User: The target is ribosome hibernation promoting factor from Francisellaceae.

Target sequence: MNIQITGRHVEVTDSIKNYVNEKVGKVEHYFDNITSTKVILDVEKDHQVAEAIVTVPGSEFVAKAEDKDLYAAIDMLEDKLARQLKKHKDKMRCNHGE

Starting nanobody, numbered sequentially rather than by an antibody scheme: EVQLVESGGGVVQPGGSLRLSCAASGFTFSSYGMSWVRQAPGKGPEWVSSILGKTGSSYYADSVKGRFTISRDNSKNTLYLQMNSLRPEDTALYYCARDSSTRPGKFDKSSQGTLVTVSS

Predicted complex (target, then binder):
């Protein structure tokens, strides 16, 4: 899976690219069938934003996080995506009658 | 006033190991992310590894993942790079850099560099 990374007011350097790939790329742990992952990074002086759009068959998961530190925003983004994807996966378990 | 001074370079055989050190002064070391960058002869700079100041999380370029380990000792204001299973393509000038707090992925101070040569 290739993550498409767009920078707004920030150059997507190799270090940023590798951090995003390592953190956001872990969402494959929860789904085999991710068809698209897009990450948008936006950097202003006092706040930095990371947003992701993860597409799977029949669903789209959007998460957005911000912090004064971009790497912290990316960490929060991973956590939010993981929660959404686990909730979707657990929905199948709950429909099983648990 | 900000200074970064690296050491530990040298000549080593393929498969060998080296540990680089980077002594920092003139700033609050624990507040900054730190990085290692290398430049092979005739090539541009290549980012190697970074370690975050807040979380201490480390991450690596694909070309070194599993072989190199970045670490820091905030009590000694020192950054380290443990390089194992060295290959000839790791031959380069290695320097440490302080990550910019306002421009992610950029550096606002770099050391002069220490030469690592991997050859028989």
């Amino acid at each position: 899976m290739n993550i498409q990374i767009t920078g707004r007011h920030v150059e997507v350097t190799d270090s940023i690219k590798n951090y995003v790939n390592e953190k956001v790329g872990k969402v494959e742990h929860y789904f085999d069938n991710i068809t698209s992952t897009k990450v948008i990074l936006d950097v202003e002086k006092d706040h930095q934003v990371a947003e992701a759009i993860v597409t799977v068959p029949g669903s789209e998961f959007v998460a957005k996080a911000e912090d004064k530190d971009l790497y912290a925003a990316i960490d929060m983004l991973e956590d939010k995506l993981a929660r959404q994807l686990k909730k979707h996966k657990d929905k199948m378990r709950c429909n099983h009658g648990e | 006033e900000v200074q970064l001074v690296e050491s530990g370079g040298g000549v080593v055989q393929p498969g060998g190991s080296l540990r680089l050190s980077c002594a920092a002064s003139g700033f609050t070391f624990s507040s900054y992310g730190m990085s290692w960058v290398r430049q092979a002869p005739g090539k541009g700079p290549e980012w190697v590894s970074s370690i975050l100041g807040k979380t201490g999380s480390s991450y690596y370029a694909d070309s070194v993942k599993g072989r190199f380990t970045i670490s820091r000792d905030n009590s000694k204001n020192t950054l380290y790079l443990q390089m194992n299973s060295l290959r000839p393509e790791d031959t380069a000038l290695y320097y440490c850099a302080r990550d910019s707090s306002t421009r992610p992925g950029k550096f606002d101070k770099s050391s002069q560099g220490t030469l690592v040569t991997v050859s028989s």

Advisor: All structures and binding outcomes here are computed predictions, not measurements.

User: What do the binder swaps Y59R and G105A do in the first round?

Advisor: They make a far poorer predicted binder than the start, which remains the parent. Binder Y59 lies against target S15 and Y19 and hydrogen-bonds to Y71, while binder G105 grazes target T13, S15, I16 and Y71. The variant has no reliable pose. Losing the ring or crowding the glycine's space could each explain that.

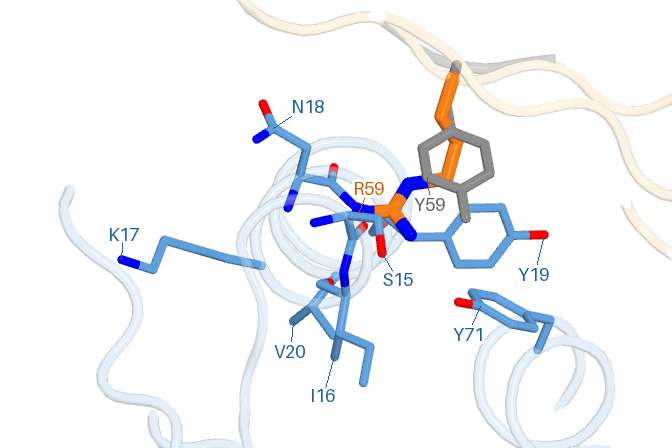
Y59R laid onto the parent's pose, with the old side chain gray, the new one orange, and target residues including S15, Y19 and Y71 blue. Dashes in these pictures mark polar contacts in a single prediction; a bond that most other predictions lack is treated as absent in the text.

User: How about L52N alone?

Advisor: It is a much poorer predicted binder. Binder L52 rests against target Y19 and Y71, and with asparagine no convincing complex forms. Asparagine is similar in size but polar, which suggests that these rings favor a nonpolar partner.

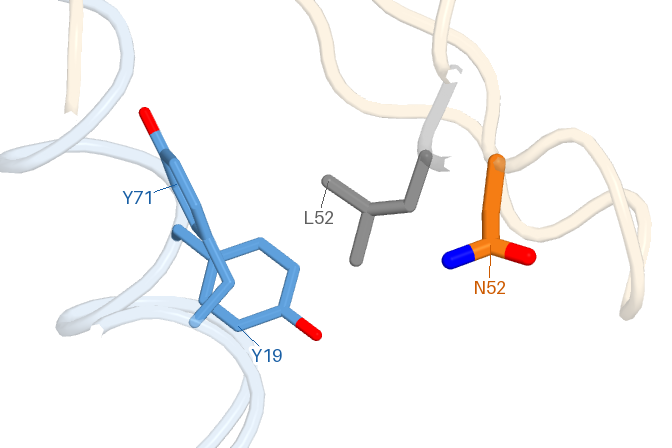
L52N with target Y19 and Y71.

User: And Y59N with G105V?

Advisor: This too is a far poorer predicted binder, with no dependable pose. Asparagine cannot reproduce tyrosine's broad contact with target S15 and Y19, and valine adds a branched side chain close to the target. Either could be responsible.

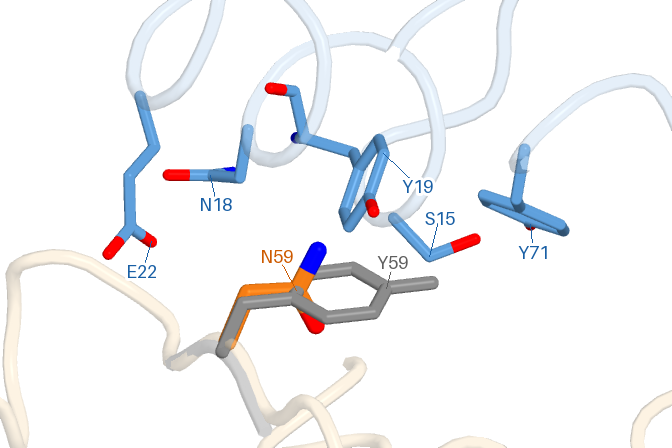
Y59N laid onto the parent's pose, near target S15, Y19 and Y71.

User: What comes of L52K with T102Y?

Advisor: The pair gives a much poorer predicted binder that cannot be placed reliably. Lysine brings a charge to leucine's place beside target Y19 and Y71. Binder T102 only brushes target V43, but a bulky tyrosine there may also interfere.

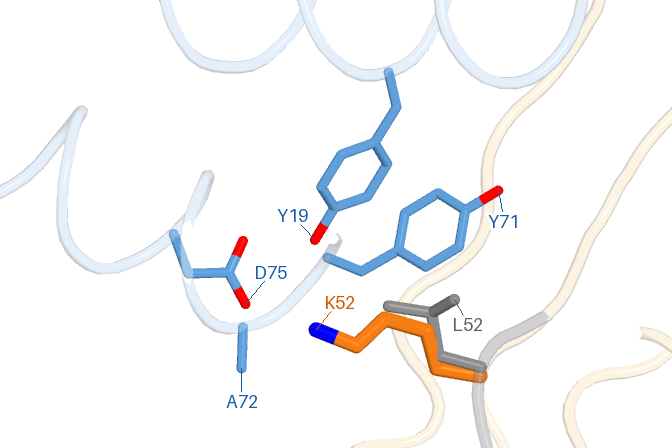
L52K laid onto the parent's pose, with target Y19, Y71, A72 and D75.

User: What about L52F with T102N?

Advisor: Again the result is a far poorer predicted binder, its pose uncertain. Phenylalanine stays nonpolar but may be too large beside target Y19 and Y71. The asparagine near target V43 keeps this from being a clean test of size.

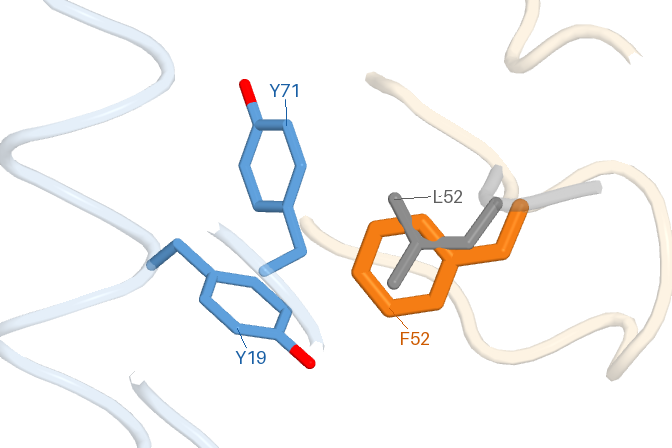
L52F laid onto the parent's pose, beside target Y19 and Y71.

User: How do Y59H and K106R fare?

Advisor: They yield a much poorer predicted binder without a trustworthy pose. Binder K106 forms a salt bridge with target E11, and arginine keeps the charge but changes its geometry. Histidine offers target S15 and Y19 a smaller, more polar ring. The effects cannot be separated.

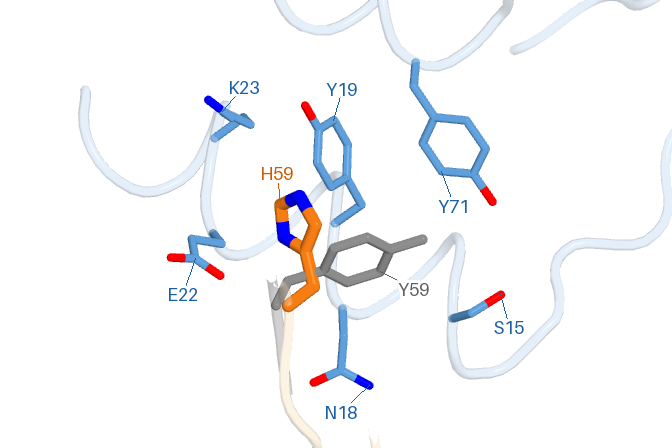
Y59H laid onto the parent's pose, near target S15, N18, Y19 and Y71.

User: What happens with L52E and P104V?

Advisor: That variant is a far poorer predicted binder and finds no settled pose. Binder P104 nestles against target V10, V43 and L70, a nonpolar patch. Valine suits that chemistry but lacks proline's backbone constraint, while glutamate puts a charge beside target Y19 and Y71. Both may cost something.

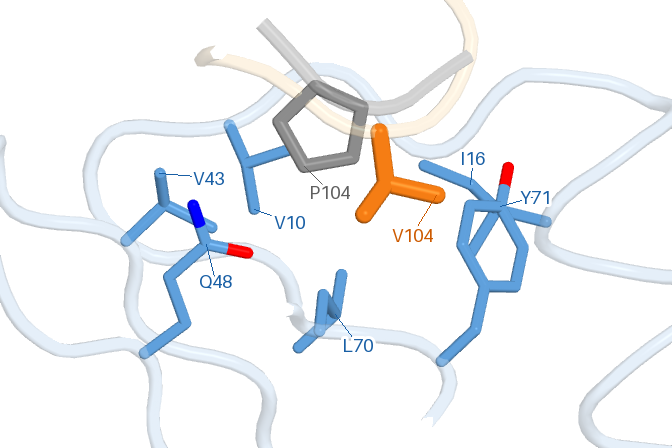
P104V laid onto the parent's pose, near target V10, V43 and L70.

User: And L52V with G105S?

Advisor: It is a much poorer predicted binder with no credible pose, so the start is still the parent. The shorter valine may not reach target Y19 and Y71, and serine may crowd the spot where glycine skims target S15 and I16.

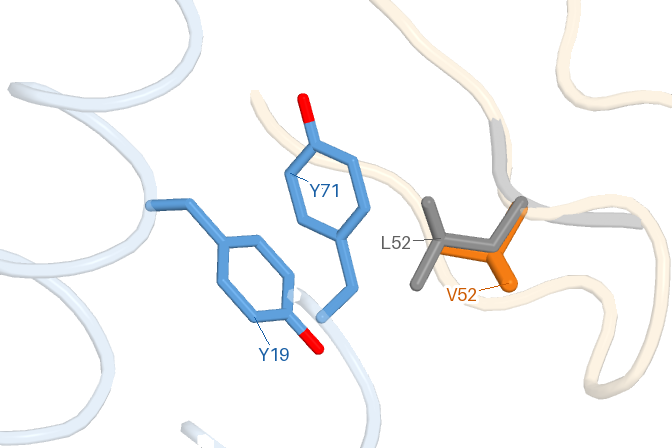
L52V laid onto the parent's pose, with target Y19 and Y71.

User: What does a round with G33N and K54R give?

Advisor: It gives a better predicted binder, which becomes the parent. Binder G33 has no steady contact, whereas N33 lightly touches target D69 and Y71. Binder K54 only grazes target D69, but R54 lies against A72 and forms a salt bridge with D75. Target Q48 also gains a hydrogen bond from the backbone of binder S101 and packing from binder P104. Arginine's reach plausibly suits this acidic area, though neither swap is tested alone.

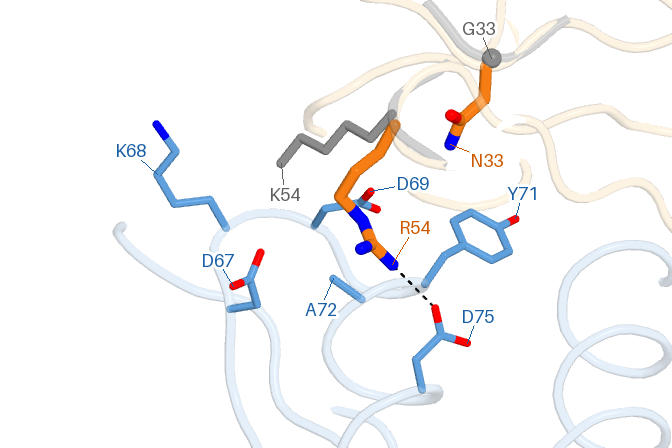
K54R and G33N, with target residues including D69, Y71, A72 and D75.

User: What does S101L do?

Advisor: It is a comparable predicted binder, and the parent keeps serine. Both residues hydrogen-bond to target Q48 through the backbone, which probably explains why the side chain matters little.

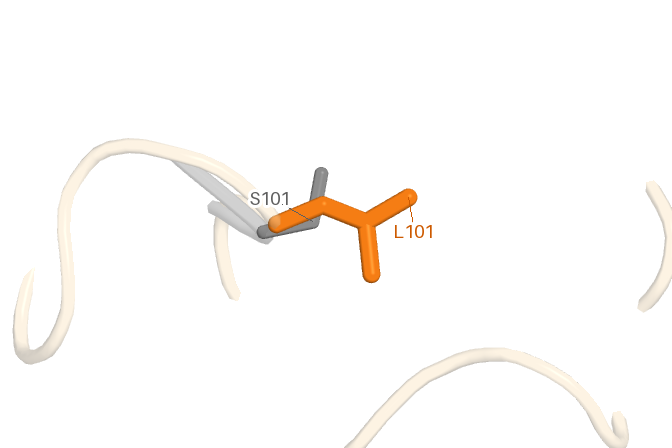
S101L, with no target residue close enough to draw.

User: How about Y59L?

Advisor: This is a better predicted binder and is carried forward. Leucine keeps tyrosine's packing against target S15 and Y19 but gives up its contacts with N18 and Y71, including the hydrogen bond. Meanwhile, binder N33 gains a hydrogen bond to target D69, and the backbone of binder Y60 gains one to target N18. The benefit may come from the surrounding interface settling differently.

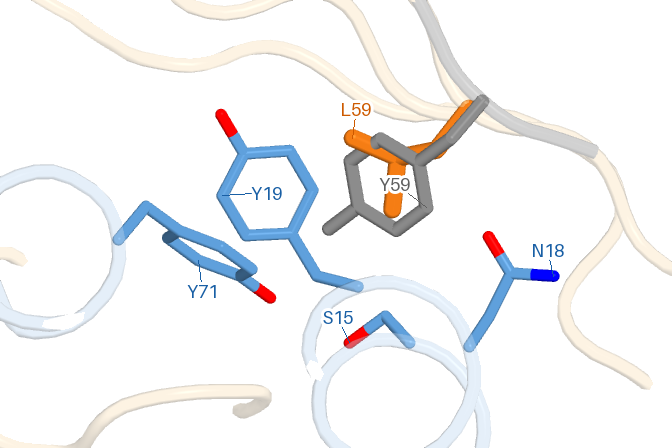
Y59L with target S15, N18, Y19 and Y71.

User: And G53A?

Advisor: The variant is about as good a predicted binder as the parent and is not kept. Neither residue touches the target steadily. Binder L59 trades packing against target S15 for Y71, with no evident net benefit.

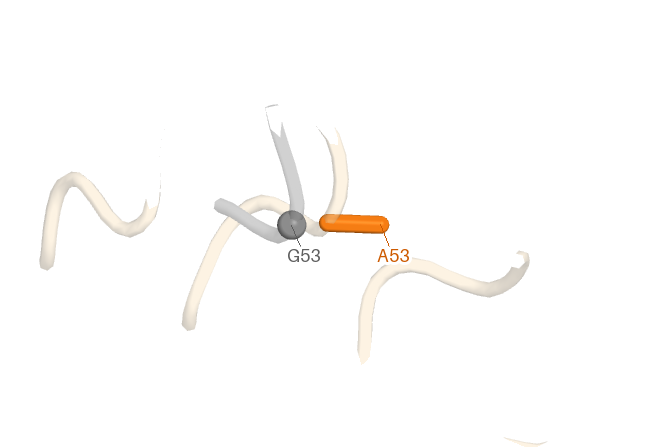
G53A, with no target residue near enough to show.

User: What follows from N33M with D99Y?

Advisor: A far poorer predicted binder results, with no reliable placement. Methionine lacks the amide that lets binder N33 hydrogen-bond to target D69. Binder D99 only skims target Y71, and a large ring may not fit there.

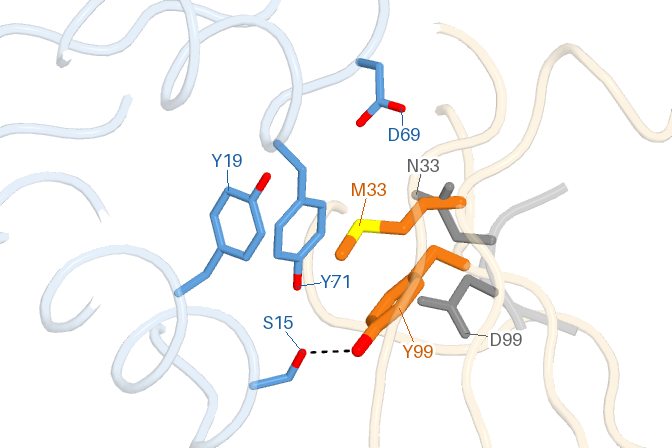
N33M and D99Y with target S15, Y19, D69 and Y71.

User: How does L52N do alongside T102G?

Advisor: Together they make a much poorer predicted binder whose pose is unresolved. Glycine removes a side chain that brushes target V43 and Q48, and may loosen the loop. Since L52N alone has the same effect on the start, losing leucine's packing against target Y19 and Y71 may be explanation enough.

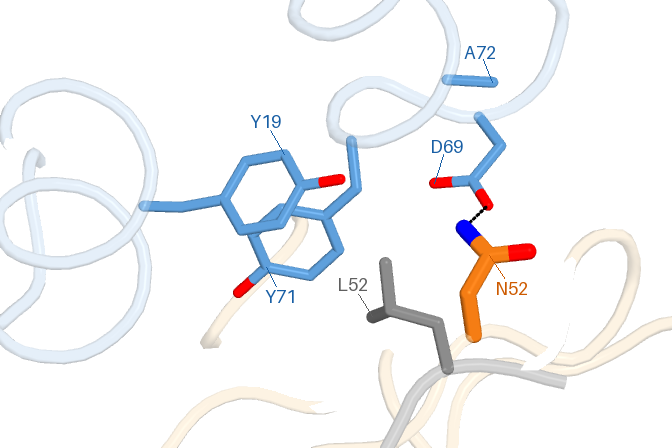
L52N with target Y19, D69, Y71 and A72.

User: What about N33R with D99N?

Advisor: This is a far poorer predicted binder, lacking a convincing pose. Arginine could in principle pair with target D69, but may be too long to replace asparagine's hydrogen bond. D99N also removes a charge near target Y71, so the cause stays open.

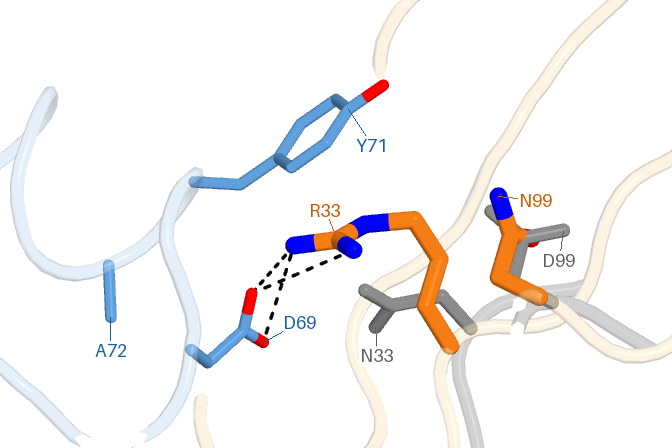
N33R and D99N with target D69, Y71 and A72.

User: And L59W with S101M?

Advisor: The pair makes a better predicted binder, and both swaps enter the parent. Where leucine meets target S15 and Y19, tryptophan spreads across N18, Y19 and Y71 and hydrogen-bonds to the backbone of S15. Binder M101 keeps the backbone bond to target Q48. Binder L52 loses its packing against target Y19, and binder Y60 its bond to target N18. The new contacts point toward tryptophan, but its contribution is not isolated.

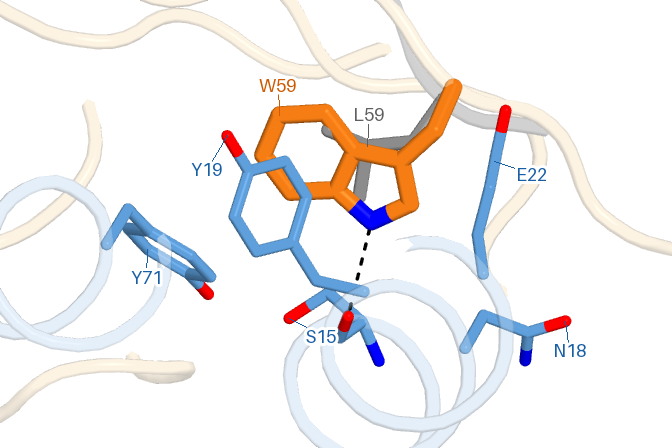
L59W with target S15, N18, Y19, E22 and Y71.

User: What do W59I and G105V do?

Advisor: They produce a much poorer predicted binder with no dependable pose. Isoleucine has neither tryptophan's broad ring nor its hydrogen-bond donor for target S15. Yet the similar leucine works here, so crowding by valine near target T13, S15 and I16 is also plausible.

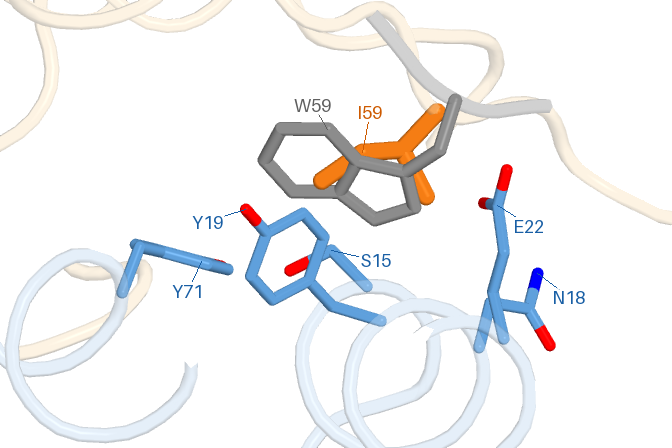
W59I with target S15, N18, Y19, E22 and Y71.

User: How does the round with S50E and D99L go?

Advisor: The variant is a poorer predicted binder, and the parent stands. Binder S50 only grazes target S15, whereas E50 hydrogen-bonds to S15 and Y71. Binder L99 loses aspartate's light touch on target Y71, and binder N33 loses its bond to target D69. Binder R54, paired with target D67 in this parent, shifts to D75 and A72. The new hydrogen bonds may not repay the cost of burying a charge or changing position 99.

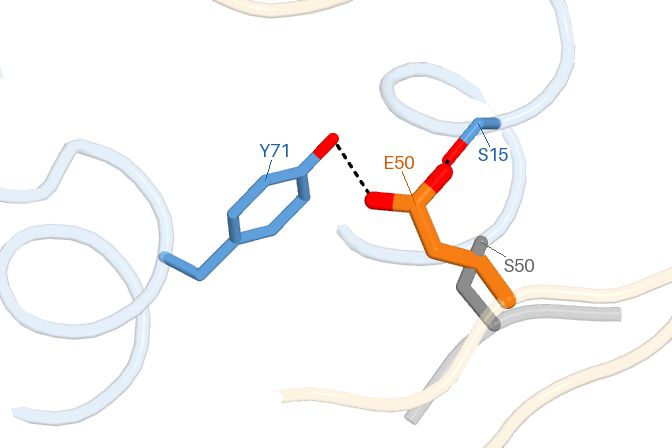
S50E with target S15 and Y71.

User: Which design ranks highest overall?

Advisor: The one carrying G33N, K54R, Y59W and S101M. It is a far better predicted binder than the start, and its interface is modelled with confidence.

Its sequence: EVQLVESGGGVVQPGGSLRLSCAASGFTFSSYNMSWVRQAPGKGPEWVSSILGRTGSSWYADSVKGRFTISRDNSKNTLYLQMNSLRPEDTALYYCARDSMTRPGKFDKSSQGTLVTVSS

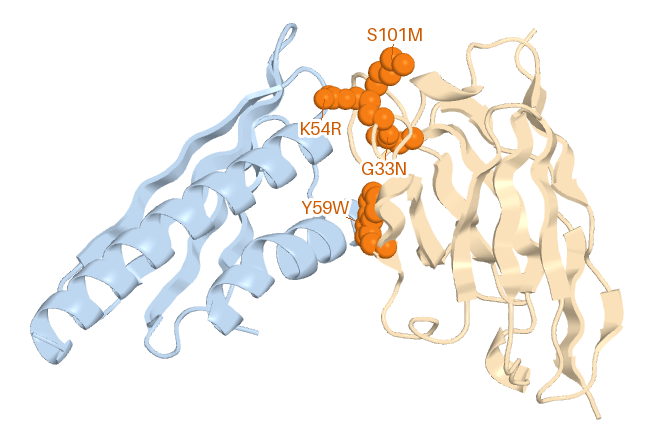
The whole final complex, with the target pale blue, the binder pale orange, and side chains that differ from the start as orange spheres.

User: What does this target want from a binder?

Advisor: The predictions favor nonpolar packing around target Y19 and Y71, from leucine at binder position 52 and tryptophan at 59, where leucine also serves. Binder W47, never varied, covers target D14, S15 and N18, and binder P104 sits against target V10, V43, Q48 and L70.

The target's acidic residues take polar or positive partners: binder N33 for D69, R54 for D67 or D75, and K106 for E11. Binder position 101 reaches target Q48 through its backbone and accepts serine, leucine or methionine.

The predictions argue against asparagine at 52, and every other replacement there also fares badly, though always beside a second swap. On similarly paired evidence, they favor keeping binder G105, D99 and T102 and avoiding long side chains at 33.